# Mutating a minibinder against a Thermoleophilum album thioredoxin

Target sequence: MGDGRFLNRAPSGARIALVVALTVSLSACGAGQRDATRPVPRIQQAPPPLARLYAQPSTLRPADEKSLQRTLQGLRGYPVVVNKWASWCGPCRAEFPLLREAALRLGRRVAFVGLNSEDASGPARSFLREEPVPYPSLRDGDGALARSLGIERVFPATVFFDRRGRRTHVKYGPYRTLAELLSDVERYAL

Starting binder sequence: MRRRITYTEEELRQQLRAEMRRNPNGPFARRVRSGRPTQADLDAFLRWLQRLLRREGVDVRLER

Modelled complex:
């Protein structure tokens, strides 16, 4: 009399759970066509001030003149690269892969920060989903922060600060190659 | 070497539209009466931008 064989029939419910798990996995794969997003790259092993800066990469951070100054003050000891961009700006989009790569290579030694200027928040967030970067962007909807940095008139523009917080260079217009961008970071930030 | 920005026509139009939004009572906002810039409007804006950035050592060009 084998009463133990009938108690082992209870695991048959595990087969139903497997089917449910499979359907959930397929739903995740199907979302990509309408809202295609790319994984957000991350800068690893950054010193604590830069690791804090990069805690929420590829985001829009609320900002005003006081918070810009606090951000720059908190980055003293490190060179800073500020990249002004807007979602409507074709050449800004074209250079973003270069900034992403430079930040991945140098972001442990150099602070990278975006400045989303003269732009609407919705389109700007969509831009960051399509072209993710390993660093945050400061929100500059009316262009006041760009004006305070002396880069109001041209998109894109990239501003360089040394580790003492002095502005060393402005690149007006897009970078065309990674080599051009890395050379400027080496010359004007490091 | 002189630093250079080269814009396509559409990219330069984007810069012009940004200037018009920034200065809605400025010369380019007033010049573009229909809300659609003409080639002459774009050429005037290019010359203005070239003068503006010359003091910064930047040469602005339109790609053909």
């Amino acid at each position: 009399m084998g009463d133990g064989r009938f108690l082992n029939r209870a695991p048959s419910g595990a087969r139903i759970a497997l089917v449910v798990a499979l359907t959930v996995s397929l739903s995740a794969c199907g979302a990509g066509q309408r809202d295609a997003t790319r994984p957000v790259p991350r800068i690893q092993q950054a010193p604590p001030p830069l690791a804090r800066l990069y805690a929420q990469p590829s985001t829009l951070r609320p900002a005003d003149e006081k918070s810009l100054q606090r951000t720059l003050q908190g980055l003293r000891g490190y060179p800073v690269v500020v990249n002004k961009w807007a979602s409507w700006c074709g050449p800004c989009r074209a250079e973003f892969p270069l900034l992403r790569e430079a930040a991945l290579r140098l972001g442990r030694r150099v602070a990278f920060v975006g400045l989303n200027s003269e732009d609407a928040s919705g389109p700007a967030r969509s831009f960051l989903r399509e072209e993710p970067v390993p660093y945050p962007s400061l929100r500059d909807g009316d262009g006041a922060l760009a004006r305070s940095l002396g880069i109001e008139r041209v998109f894109p523009a990239t501003v360089f600060f040394d580790r003492r917080g002095r502005r060393t260079h402005v690149k007006y217009g897009p970078y065309r190659t990674l080599a051009e961008l890395l050379s400027d970071v080496e010359r004007y930030a490091l | 070497m002189r630093r250079r920005i080269t814009y396509t026509e559409e990219e330069l139009r984007q810069q012009l539209r940004a200037e018009m939004r920034r200065n809605p009572n400025g010369p380019f906002a007033r010049r573009v009466r229909s809300g659609r810039p003409t080639q002459a409007d774009l050429d005037a804006f290019l010359r203005w931008l070239q003068r503006l950035l010359r003091r910064e050592g930047v040469d602005v060009r339109l790609e053909r």

The target is a thiol-disulfide isomerase or thioredoxin from Thermoleophilum album. The first helix of the 64-residue binder lies across target W88, G90 and P91 and reaches E118 and the E152–F155 loop. Its third helix meets that loop and target Y172, while its first strand runs beside target H169–G173.

All structures here are predictions, and every binding outcome is computed from their interfaces rather than measured. Each mutant is compared with its parent, the best design up to that point.

## 1. R22→D

Binder R22, in the first helix, forms a salt bridge with target E118, touches E152 and hydrogen-bonds to its backbone, and sits near the like-charged R153. Aspartate here is expected to reduce affinity sharply, and the mutant cannot be placed reliably on the target. A short acid probably both loses the bridge and repels the two glutamates.

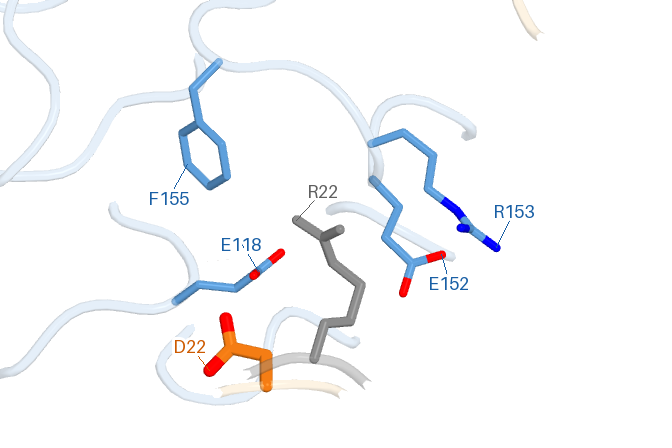
R22→D laid onto the parent's pose near target E118, E152 and R153, with the old side chain gray, the new one orange and target residues blue. The close-ups each come from a single predicted structure, whose polar contacts are dashed; the text follows the consensus of the predictions, so the two can differ.

## 2. E19→F and R22→D

Binder E19 pairs with target R153, and R22, a helical turn away, pairs with E118. The double mutant comes out far behind in the prediction, with no dependable binding mode. Both salt bridges are removed, but R22→D was already very damaging alone, so we learn little about the phenylalanine.

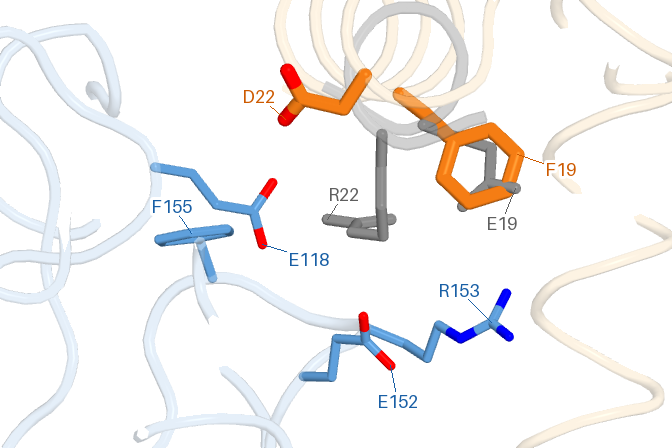
E19→F and R22→D superposed on the parent's pose beside target E118, E152, R153 and F155.

## 3. Q15→S

Binder Q15, in the first helix, rests against target F155 and hydrogen-bonds to its backbone. The calculation strongly disfavors serine and leaves the binder's position uncertain. Serine can still form hydrogen bonds, but is probably too short to reach that backbone or cover the ring.

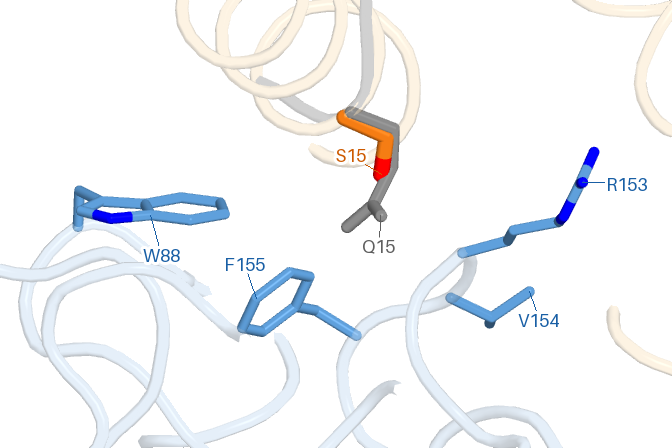
Q15→S with target W88, R153, V154 and F155.

## 4. R17→D

Binder R17 is also in the first helix, but has no persistent contact with the target. This charge reversal is expected to enhance affinity, and the mutant becomes the parent. D17 makes no steady contact either, so the interface does not explain the gain. An effect on the charge balance of this arginine-rich binder is one possibility.

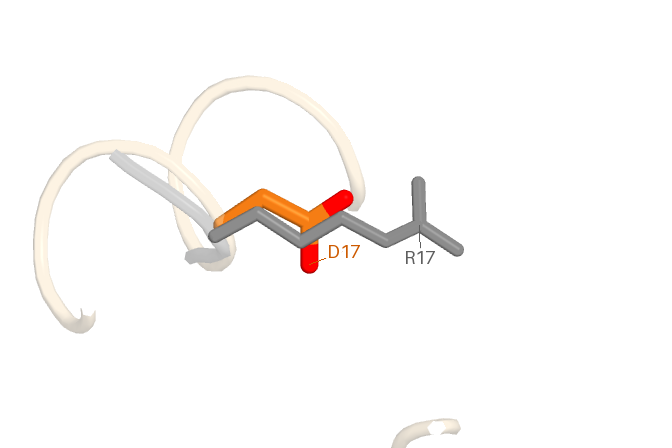
R17→D, with no target residue close enough to be drawn.

## 5. E11→F and E56→Q

In the parent, binder E11 lies against target P91 and forms a salt bridge with R176, while E56, in the third helix, leans on target Y172. Together the mutations are heavily disfavored by the calculation, which finds no convincing placement. Losing the R176 bridge is a plausible cause, although the two changes cannot be separated.

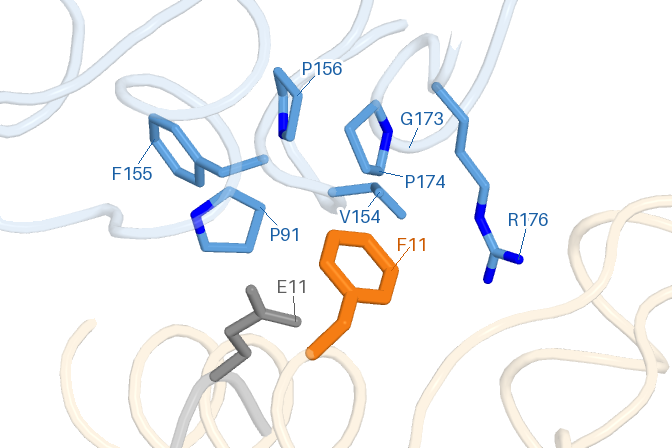
E11→F among target P91, F155, P174 and R176.

## 6. E56→K

Here binder E56, against target Y172, is changed alone. Predicted affinity stays about the same, and the parent is retained. K56 trades Y172 for contact and a salt bridge with target E152, and binder W48 settles against R153. Meanwhile binder R22 loses its contact and backbone hydrogen bond with E152, so the gains and losses may cancel.

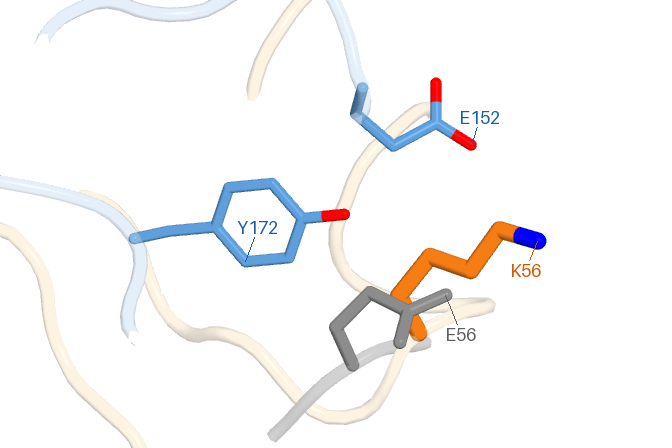
E56→K with target E152 and Y172.

## 7. Q14→Y

Binder Q14, in the first helix, touches target W88 and hydrogen-bonds to the backbone of W88 and G90. Tyrosine comes out well behind in the prediction. Its ring spreads over target W88, C89, G90 and P91, but those hydrogen bonds disappear, as does binder Q15's hold on F155. Broader contact apparently cannot replace an amide that fits the exposed backbone.

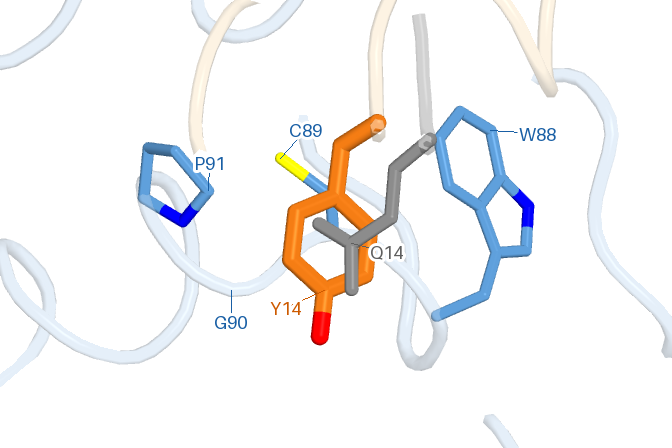
Q14→Y beside target W88, C89, G90 and P91.

## 8. R3→L and R21→Y

Binder R3, in the first strand, only grazes target H169 and Y188 in this parent, and R21, in the first helix, just brushes W88. The pair is expected to reduce affinity greatly, and no trustworthy pose emerges. Such light contacts do not account for so large a loss, and either mutation could be responsible.

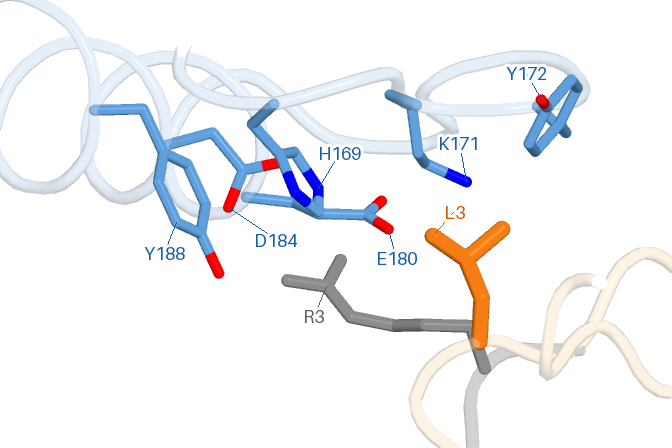
R3→L laid onto the parent's pose near target H169, K171, Y172 and Y188.

## 9. T6→D

Binder T6, in the first strand, hydrogen-bonds to target R176 through its own backbone. The calculation has no real preference between threonine and aspartate, so the parent stays. D6 keeps the same bond, as is reasonable for an interaction that does not use the side chain.

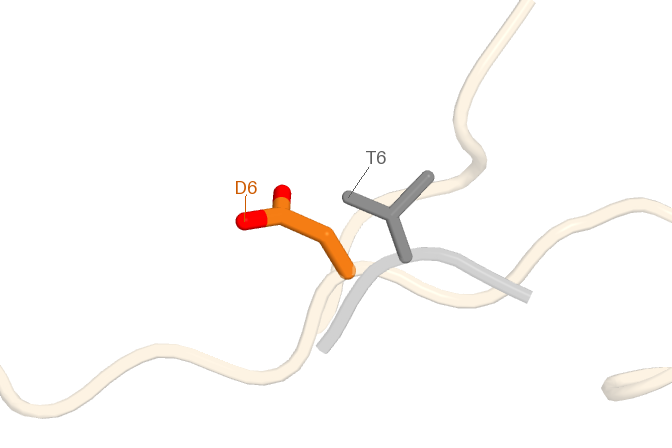
T6→D, shown without target residues because none is near enough.

## 10. I5→L and W48→F

Binder I5, in the first strand, sits against target Y172 and G173, and W48, in the third helix, makes only glancing contact with R153. This mutant comes out ahead in the prediction, and both mutations are carried forward. L5 touches G173 alone, while F48 now lies against R153. The smaller ring may fit the arginine more snugly, but neither mutation is tested separately.

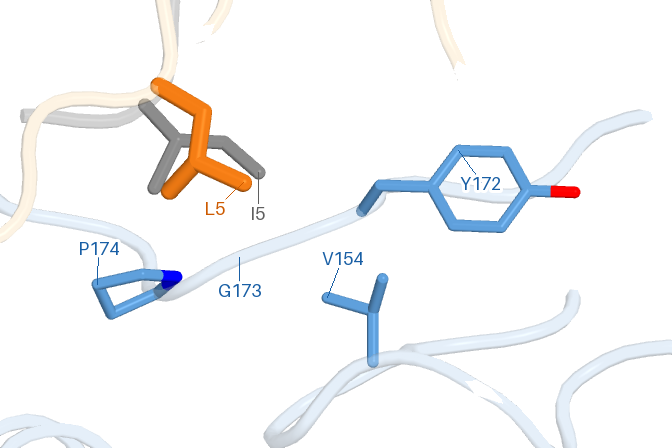
I5→L next to target V154, Y172, G173 and P174.

## 11. R22→E and E56→D

Binder R22 now forms salt bridges with both target E118 and E152, bonds to the E152 backbone and lies along R153. Binder E56 still rests on Y172. The calculation strongly disfavors the double mutant and cannot settle on a pose. An acid between two target glutamates is the likelier culprit, given R22→D, though shortening residue 56 may contribute.

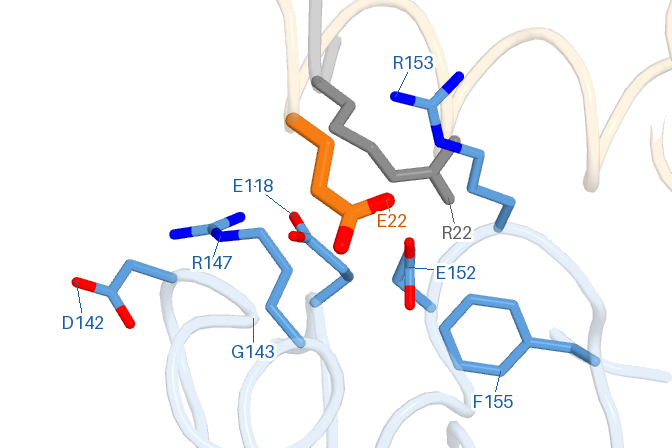
R22→E with target E118, E152, R153 and neighboring residues.

## 12. A18→F and E56→V

Binder A18 puts its methyl group against target W88 from the first helix, and E56 contacts Y172. A large drop in affinity is predicted. F18 reaches both W88 and F155, and V56 keeps Y172, but binder Y7 loses its hydrogen bond to the F155 backbone and Q14 lets go of W88. The added ring may wedge the helix away from the target, although the valine's share is unknown.

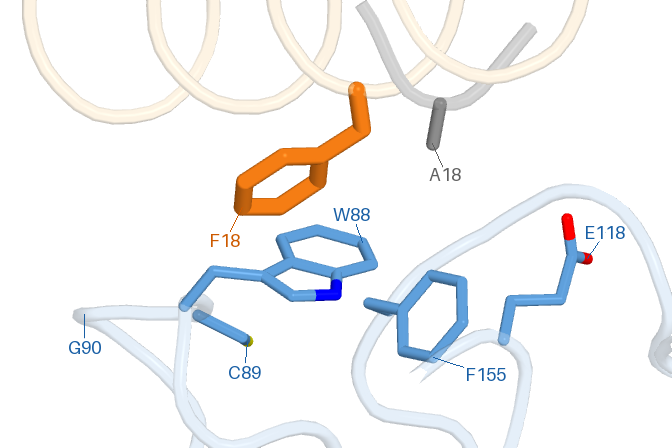
A18→F near target W88, G90, E118 and F155.

## 13. E11→K and A18→Y

Binder E11 touches target P91 in this parent, and A18 touches W88. The mutant falls far behind in the prediction, with no well-defined binding mode. Lysine brings a positive charge near target R176, and tyrosine may crowd W88 as phenylalanine seemed to. Either could be enough.

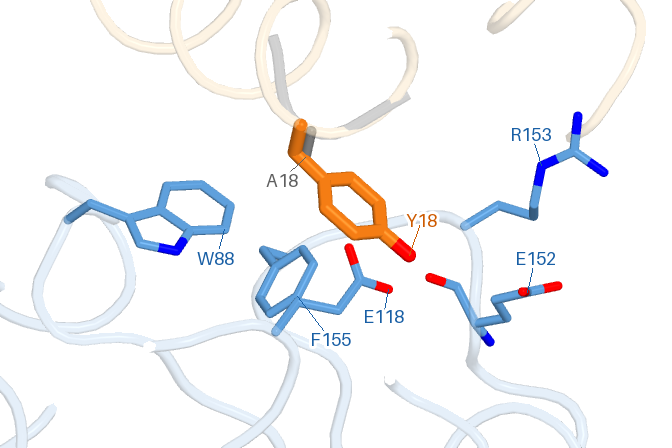
A18→Y superposed on the parent's pose, with target W88, E118, R153 and F155.

## 14. R3→Q and E56→K

Binder R3 makes only slight contact with target H169, and E56 lies on Y172. This combination is favored by the calculation and becomes the parent.

Q3 hydrogen-bonds to the backbone of target V170 and Y172. K56 keeps Y172 and adds contact and a salt bridge with E152, which binder L52 and L53 now touch as R22 releases it. The amide probably suits the exposed strand edge. E56→K alone was neutral, but on an earlier parent, so the credit cannot go to Q3 alone.

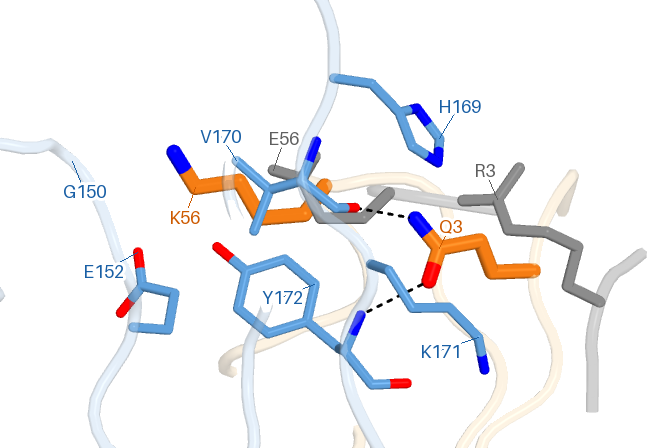
R3→Q and E56→K with target E152, H169, V170, K171 and Y172.

## 15. E19→Y

Binder E19 still forms its salt bridge with target R153. Tyrosine is expected to reduce affinity and is not kept. Y19 finds no lasting partner, and binder L52 loses contact with R153. New contacts from binder Q3 to K171 and R22 to E118 apparently do not make up for the missing charge pair.

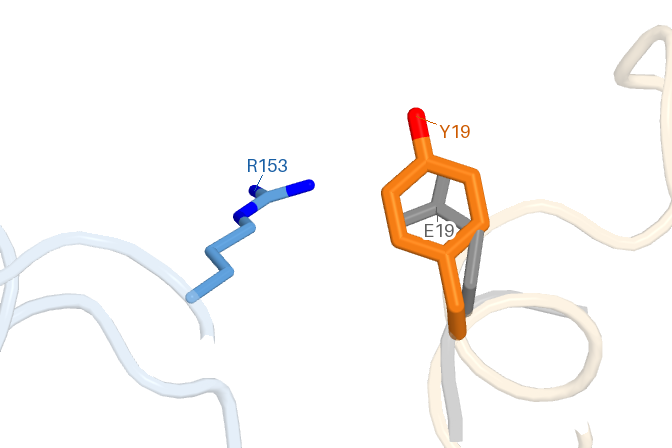
E19→Y beside target R153.

## 16. R22→N and R55→E

Binder R22 bridges to target E118 and lies along R153, whereas R55, in the third helix, has no regular target partner. The prediction puts this mutant far behind. N22 touches and hydrogen-bonds to E118, E55 stays uninvolved, and binder L52, L53 and K56 lose their packing against E152. A neutral hydrogen bond seems a poor substitute for arginine's salt bridge, though R55→E could also act indirectly.

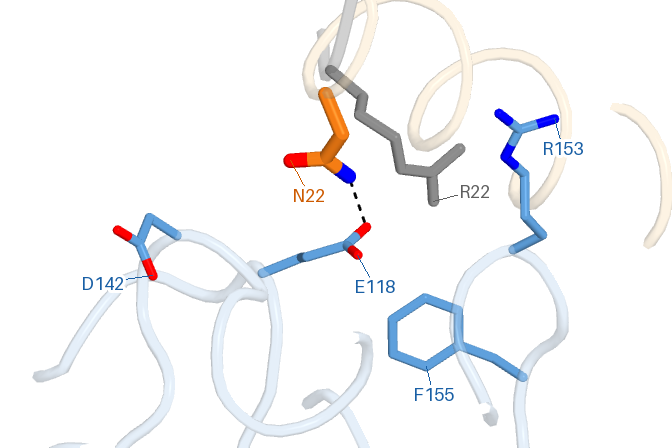
R22→N with target E118, D142, R153 and F155.

## 17. E19→F and F48→Y

Both binder residues engage target R153, E19 by charge and F48 with its ring. The calculation disfavors the pair. F19 does lie against R153 and binder R22 gains packing with E118, but the E19 salt bridge is gone and Y48 has no steady target contact. As with Y19, a ring seems not to replace the acid, though the hydroxyl at 48 may add to the cost.

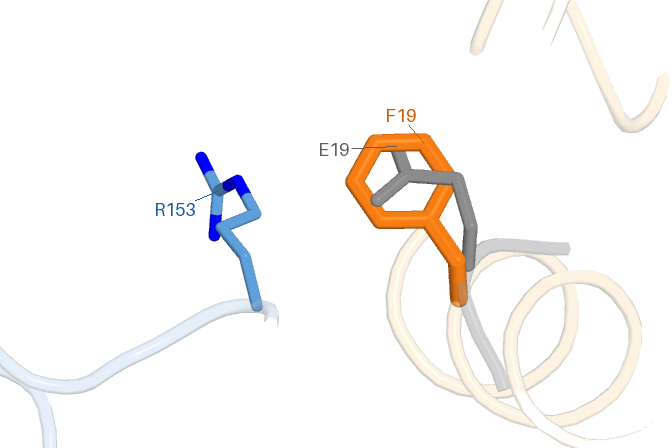
E19→F next to target R153.

## 18. R22→E

Binder R22, paired with target E118 and alongside R153, is this time changed to glutamate alone. Affinity is expected to fall steeply, and the model no longer docks the binder with any certainty. Although an acid would relieve the like-charge contact with R153, the attraction to E118 appears to matter much more.

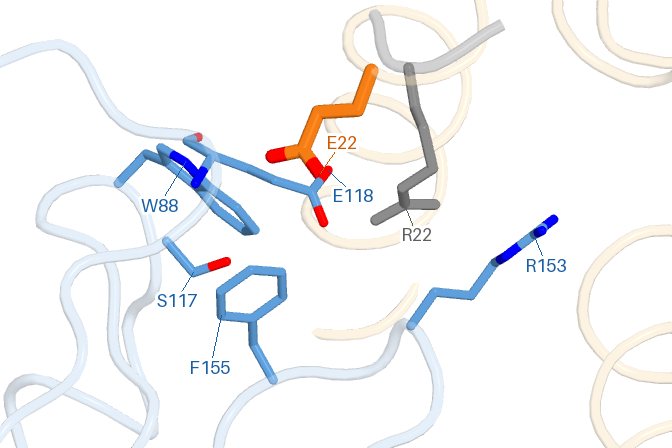
R22→E laid onto the parent's pose near target W88, E118, R153 and F155.

## The resulting design

The best design overall is mutant 14, which carries R3→Q, I5→L, R17→D, W48→F and E56→K. It comes out far ahead of the start in the prediction, and its interface is modelled with confidence.

Final binder sequence: MRQRLTYTEEELRQQLDAEMRRNPNGPFARRVRSGRPTQADLDAFLRFLQRLLRRKGVDVRLER

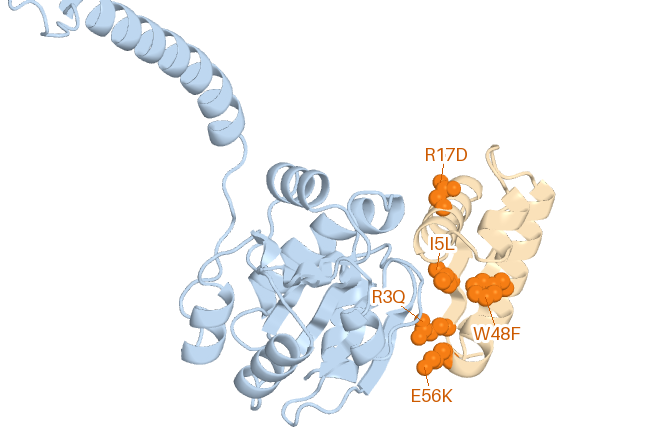
The whole final complex, with the target pale blue, the binder pale orange and side chains that differ from the start as orange spheres.

## What this target wants

The predictions favor a first helix that matches the target's backbone and charges. Binder Q14 and Q15 supply long amides for the backbone at target W88, G90 and F155, with binder Y7 also bonding to F155. Binder R22 offers a long positive side chain to target E118, and E19 an acid to R153. Keeping E11 near target R176 and a small A18 against W88 also looks preferable, although these were only changed in pairs.

Around that core, the favored design has Q3 on the target's strand edge and L5 against Y172 and G173. Binder F48, L52, L53 and V58 provide nonpolar cover across target E152–V154 and Y172, and K56 pairs with E152. Away from the interface, aspartate is favored over arginine at binder position 17, for reasons the contacts leave open.

The calculations argue against an acid at binder position 22, serine at 15, and aromatic rings at 14, 19 and probably 18. On this surface, extra bulk is not predicted to repay the loss of a well-placed hydrogen bond or salt bridge.